Designing a nanobody against a DUF1653 domain-containing protein

The target is a DUF1653 domain-containing protein from an unclassified member of the Planctomycetota, and the sequence used may be just one domain of it.

Target sequence: MNDIPIKVRAYSGYRAEERPMGFLLGDREYRVKEVLRSTHEERGGKRVRSFRVLTEEKEVYSLYYAEEEDQWYLETAF

The binder is a nanobody (VHH) of 114 residues.

Starting design: QVQLVESGGGLVQVGGSLRLSCVVSGSVGFLLVMGWYRQAPGKRREMVADIDLLGSTRYAGSVKGRFTISRDNAKKTSYLQMNNVKPEDTGVYYCRLISSGSYWGQGTQVTVSS

The site on the target includes Leu25, Arg28, Tyr30, Glu59, Tyr61 and Leu74 in strands, and Ile4, Gly26, Asp27, Glu57, Thr76 and Phe78 in loops. Both chains are numbered sequentially, without an antibody numbering scheme. Every structure and outcome here is a computer prediction, not a laboratory measurement.

Step 1. The change V33L, in the binder's CDR1, is predicted to be harmless, ranking about level with the start. Leucine rests against target Arg28 as valine does. Binder Arg58 loses its salt bridge to target Glu57 and its hydrogen bond to the Glu29 backbone, at no evident net cost. The starting design stays.

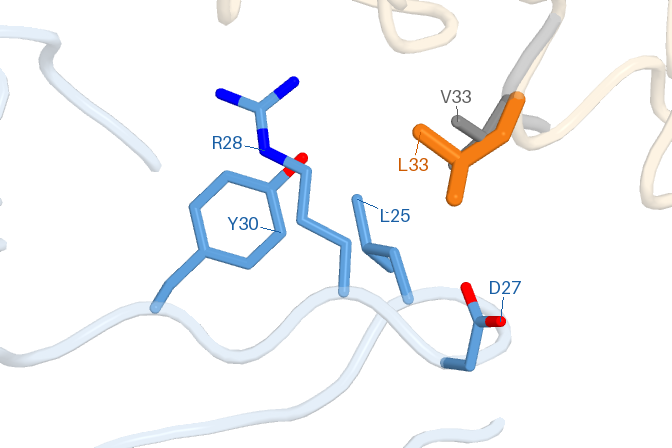
V33L near target Leu25, Asp27, Arg28 and Tyr30, with the old side chain gray, the new one orange and target residues blue. In every panel, a dashed line is a polar contact in that particular model; the discussion ignores those that don't recur across predictions.

Step 2. Together, D50Y and R58S in CDR2 rank far worse. In the starting design, Asp50 forms a salt bridge with target Arg28, while Arg58 lies against that arginine and pairs with Glu57. Both charges disappear, and the variant has no reliable placement on the target. Either change could be responsible.

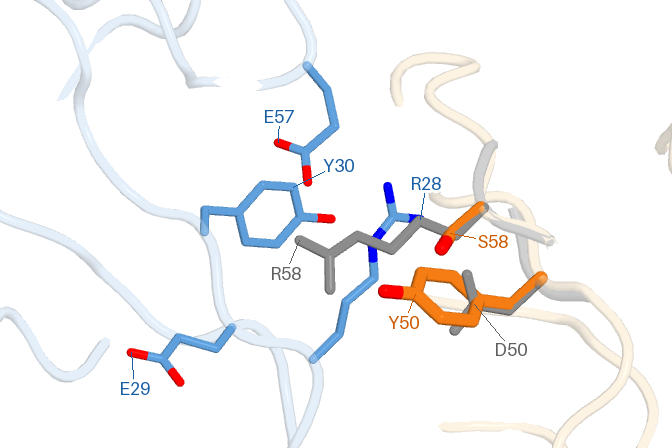
D50Y and R58S, overlaid on the earlier pose, with target Arg28, Glu29, Tyr30 and Glu57.

Step 3. With L32D and D52S, predicted affinity is much lower, and the binding pose becomes uncertain. The first change puts a charge where leucine meets the nonpolar target Ile4. The second removes a carboxylate that hydrogen-bonds to target Tyr30 and Tyr61, which the shorter serine may not reach.

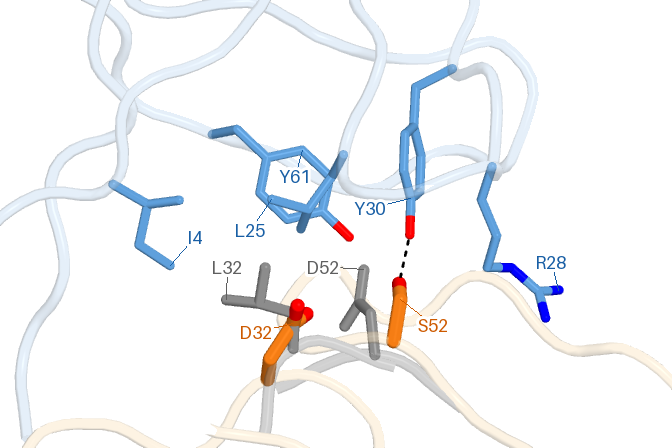
L32D and D52S with target Ile4, Leu25, Arg28, Tyr30 and Tyr61.

Step 4. Pairing D52S with I98S in CDR3 also ranks far worse, with no dependable pose. Ile98, which sits against target Gly26, becomes small and polar, and the carboxylate facing the two tyrosines is again removed. Suspicion falls on D52S, shared with step 3, although neither step isolates it.

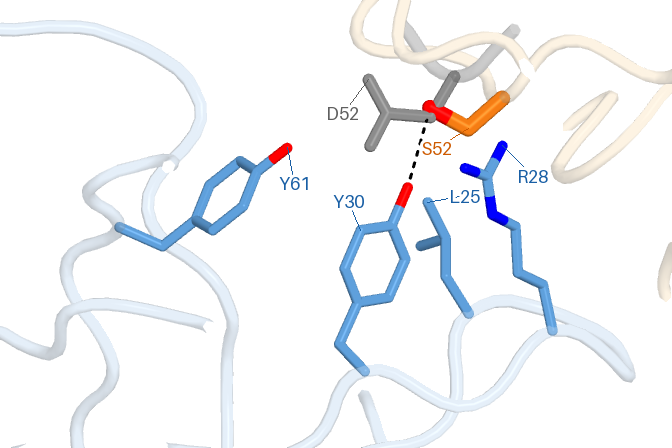
D52S with target Leu25, Arg28, Tyr30 and Tyr61.

Step 5. The combination of D52Y and I98V is predicted to be very harmful. Valine only trims the side chain beside target Gly26, whereas tyrosine brings a large ring into the space by Arg28, Tyr30 and Tyr61. Crowding is plausible, but there is no trustworthy structure to confirm it.

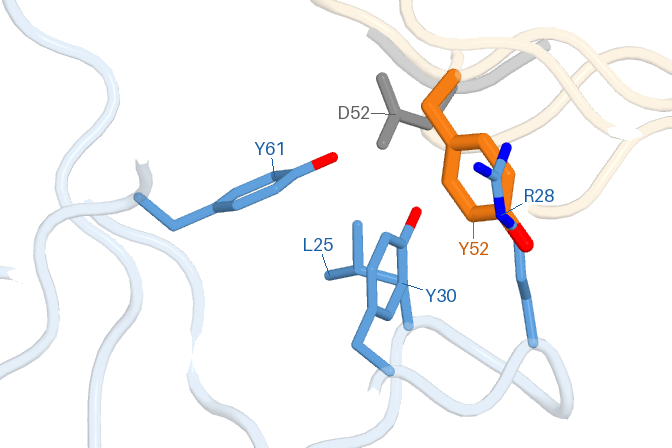
D52Y, overlaid on the earlier pose, with target Leu25, Arg28, Tyr30 and Tyr61.

Step 6. L54M and S56I, both in CDR2, rank worse, and the pose is unresolved. Leu54 packs against target Tyr61 and Phe78, and Ser56 hydrogen-bonds to Arg28 through both backbone and side chain. Isoleucine lacks serine's hydroxyl and methionine is more flexible than leucine, so either could loosen the fit.

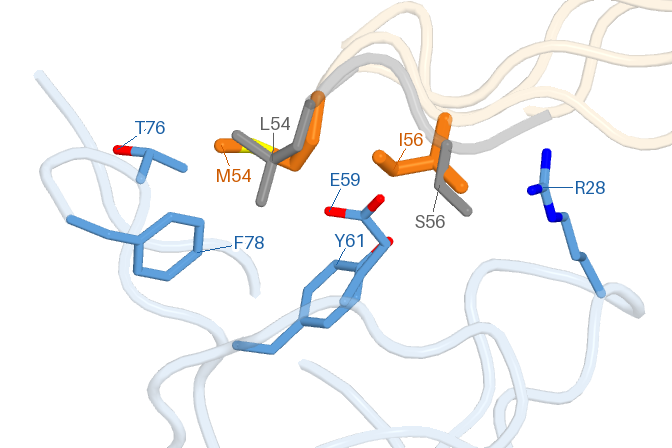
L54M and S56I with target Arg28, Glu59, Tyr61, Thr76 and Phe78.

Step 7. On its own, I98S ranks better and gives the best design so far. Where isoleucine only leans on target Gly26, serine hydrogen-bonds to the backbone and side chain of Asp27. Binder Leu32 and Leu53 also gain contact with target Leu25, suggesting a closer fit. This result strengthens the case against D52S in step 4.

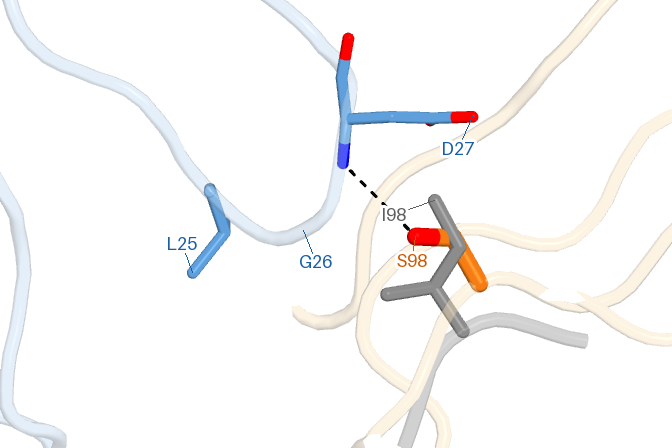
I98S with target Leu25, Gly26 and Asp27.

Step 8. Introducing L53E and L54V makes predicted affinity much lower, and no clear pose emerges. Leu53 lies on target Ile4 and Leu25, a greasy surface that is likely to suit glutamate poorly. Valine also shortens the side chain that reaches Tyr61, so the two effects cannot be separated.

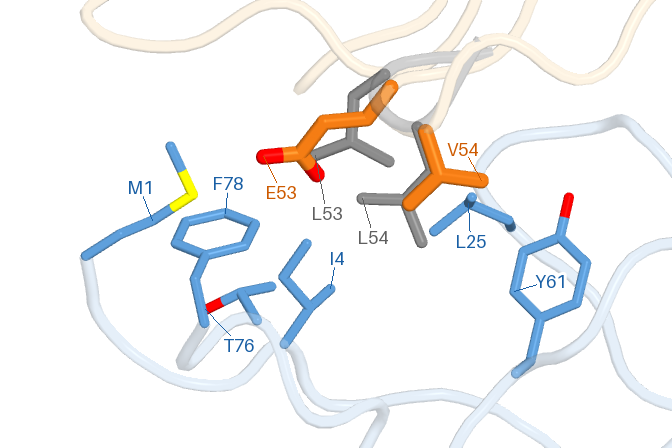
L53E and L54V, overlaid on the earlier pose, with target Ile4, Leu25, Tyr61 and Phe78.

Step 9. The single change R58P ranks far worse and leaves the binder without a settled position. Proline cannot reproduce arginine's long reach along target Arg28 or its bonds to Glu57 and the Glu29 backbone. It may also distort the binder's own backbone.

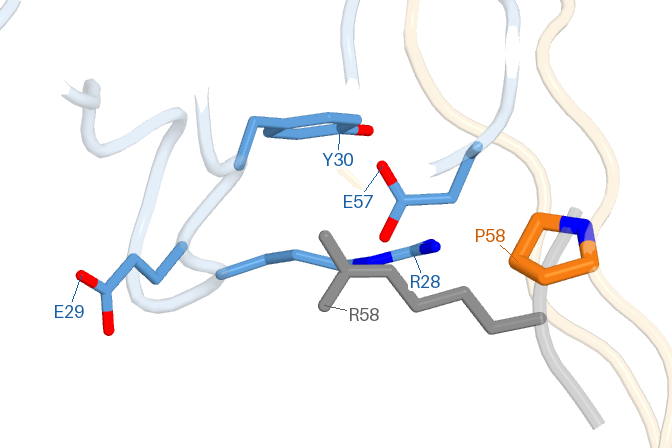
R58P with target Arg28, Glu29, Tyr30 and Glu57.

Step 10. D50N is predicted to be very harmful, and the pose is no longer reliable. Asparagine is close to aspartate in size but is uncharged, so it cannot form the salt bridge with target Arg28. This near match in shape suggests that the negative charge itself matters.

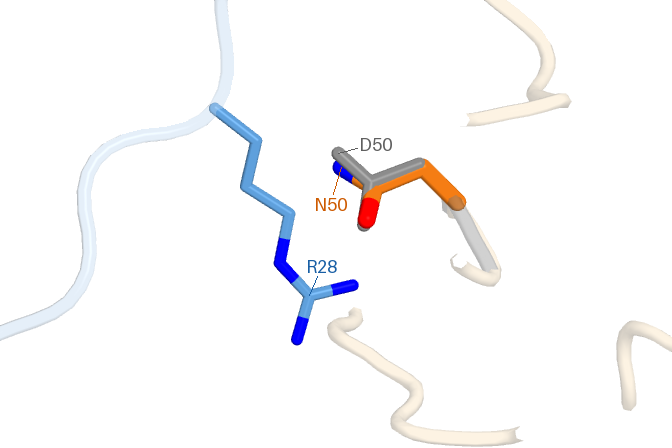
D50N, overlaid on the earlier pose, with target Arg28.

Step 11. The design carrying L32F and I51L ranks worse. Phenylalanine keeps the contacts with target Ile4 and Leu25 and adds Gly26, while residue 51 only grazes Arg28 in either form. However, binder Phe30 leaves Ile4, and Arg58 loses its bonds to Glu29 and Glu57. The larger ring may displace its neighbours, though I51L could contribute.

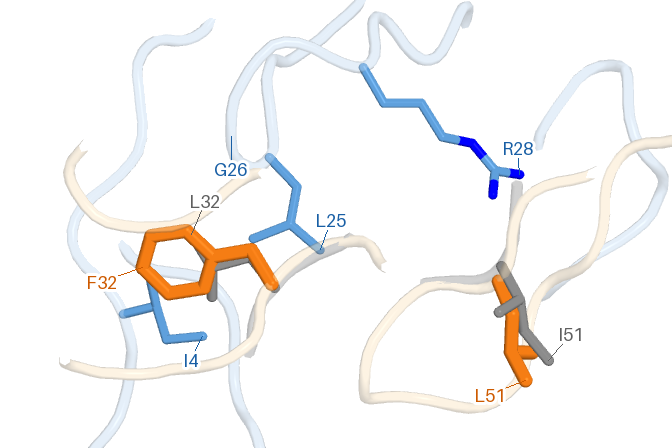
L32F and I51L with target Ile4, Leu25, Gly26 and Arg28.

Step 12. D52I with L53I is predicted to be harmless, ranking about the same, and is not carried forward. Ile52 gives up the hydrogen bonds to target Tyr30 and Tyr61 but packs against Leu25, Arg28 and Tyr61. Ile53 keeps Ile4 and releases Leu25. Nearby contacts shift too, with binder Ser56 trading its backbone bond to Arg28 for a hydrogen bond to Glu59. In this pairing, nonpolar packing can apparently stand in for the aspartate's bonds.

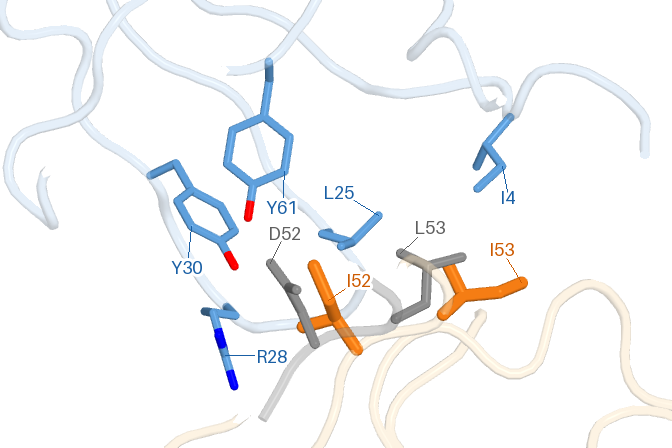
D52I and L53I with target Ile4, Leu25, Arg28, Tyr30 and Tyr61.

Step 13. With R58N alone, predicted affinity is much lower and the placement is uncertain. Asparagine avoids proline's backbone constraint, yet fares badly too. Since step 1 loses the Glu57 salt bridge without penalty, arginine's value may lie in its long side chain resting on target Arg28, despite their like charges.

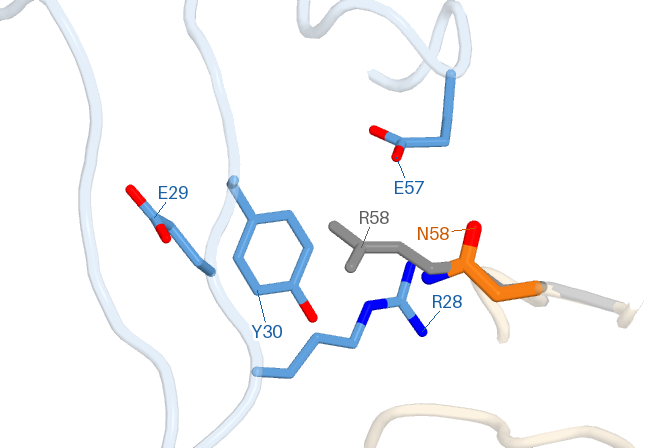
R58N, overlaid on the earlier pose, with target Arg28, Glu29, Tyr30 and Glu57.

Step 14. D52E and S98R together rank far worse, yielding no credible pose. Glutamate keeps the charge but lengthens the side chain facing target Tyr30 and Tyr61. Arginine could in principle pair with target Asp27, but is far bulkier than the serine bonded there. Either may be too long for its place.

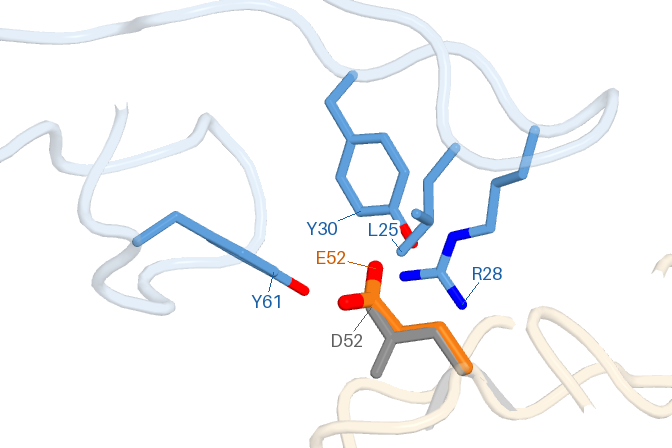
D52E, overlaid on the earlier pose, with target Leu25, Arg28, Tyr30 and Tyr61.

Step 15. The pair L53I and S100E is predicted to be helpful, and both changes join I98S in the best design so far. Ile53 stays on target Ile4 but leaves Leu25, which binder Val33 now touches. Arg58 exchanges its bonds to Glu29 and Glu57 for simple packing on Glu57. Residue 100, in CDR3, has no stable target contact before or after. The contacts do not clearly explain the gain, and neither change can claim it alone.

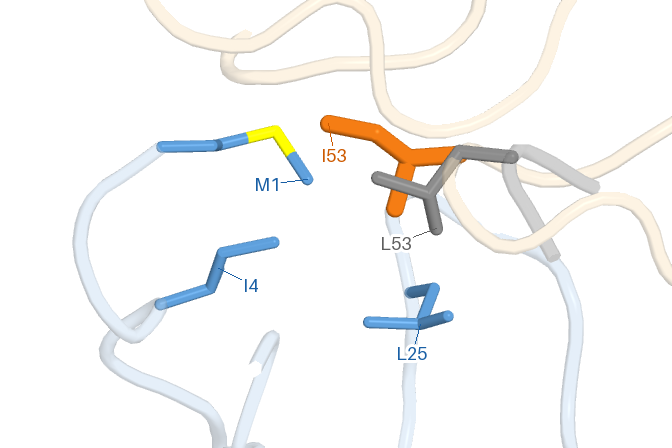
L53I with target Met1, Ile4 and Leu25.

Step 16. Adding L54I and S98N ranks worse. Leu54 now spans target Tyr61, Leu74, Thr76 and Phe78, but isoleucine, which branches nearer the backbone, reaches only Tyr61. Asn98 retains the hydrogen bonds to Asp27 and adds packing there and on Gly26. The lost contacts at position 54 are therefore the likelier cause.

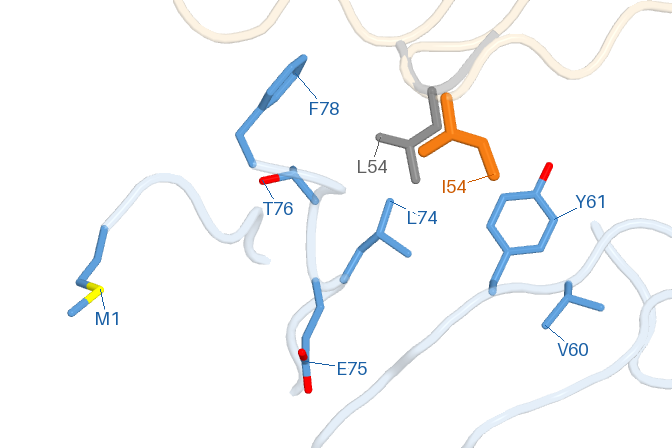
L54I with target Tyr61, Leu74, Thr76 and Phe78.

Step 17. V33F with S99G is predicted to be very harmful, and no convincing pose remains. Val33 fits against target Leu25 and Arg28, where leucine is tolerated in step 1 but an aromatic ring may be too large. Ser99 hardly meets Gly26, though glycine could make CDR3 more flexible.

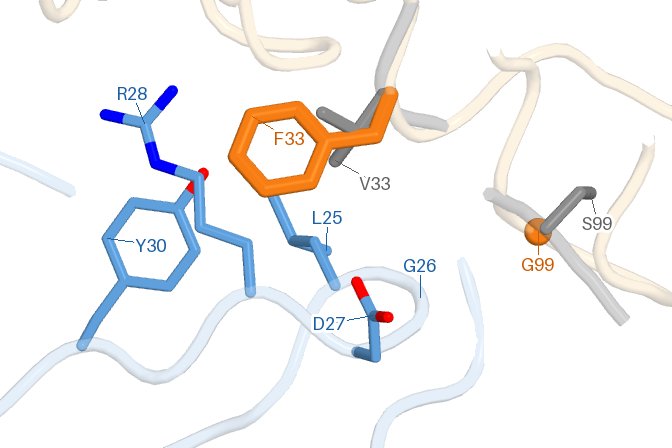
V33F and S99G, overlaid on the earlier pose, with target Leu25, Gly26, Asp27 and Arg28.

Step 18. S56N ranks far worse. Asparagine keeps serine's contact with target Glu59 and its hydrogen bond to Tyr61, but both the backbone and side-chain bonds to Arg28 vanish. Binder Arg58 regains its salt bridge to Glu57, evidently without making up the loss. A small hydroxyl side chain seems to suit the approach to Arg28.

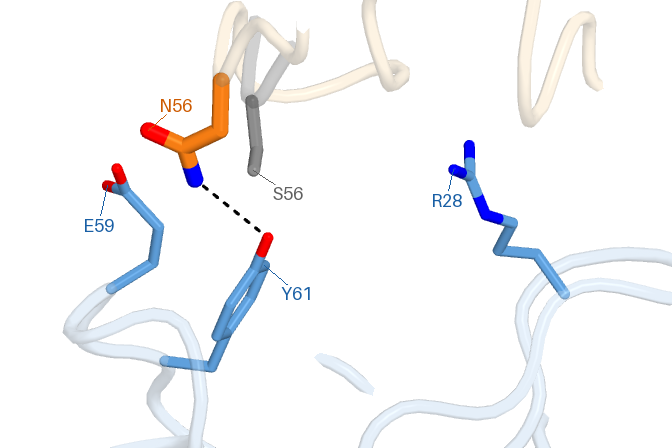
S56N with target Arg28, Glu59 and Tyr61.

The best design overall comes from step 15 and carries L53I, I98S and S100E. It ranks far better than the start, and its predicted interface is moderately confident.

Final design: QVQLVESGGGLVQVGGSLRLSCVVSGSVGFLLVMGWYRQAPGKRREMVADIDILGSTRYAGSVKGRFTISRDNAKKTSYLQMNNVKPEDTGVYYCRLSSEGSYWGQGTQVTVSS

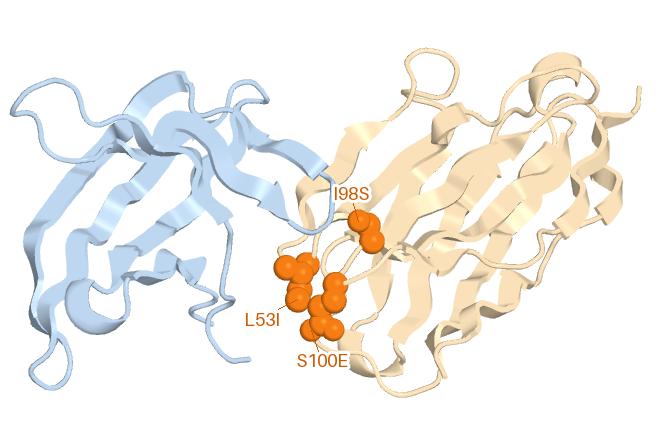
The whole final complex, with the target pale blue, the binder pale orange and the side chains that differ from the start as orange spheres.

The predictions favor a binder organized around target Arg28, with a negative charge at binder position 50, a small hydroxyl at 56 and a long arginine at 58. Target Asp27 is best met by the salt bridge from Arg96 and a small hydrogen-bonding residue such as Ser98. Facing target Tyr30 and Tyr61, position 52 suits aspartate, although isoleucine is tolerated alongside L53I.

Around this polar core, the predictions favor nonpolar packing: Phe30, Leu32, Val33 and Ile53 over the patch formed by target Ile4 and Leu25, and Leu54 across Tyr61, Leu74, Thr76 and Phe78. The clearest things to avoid are neutralizing Asp50, enlarging Ser56 and shortening Arg58. Evidence from paired changes also argues, less firmly, against charges at 32 or 53, aromatic rings at 32 or 33, serine, tyrosine or glutamate at 52, and replacing Leu54.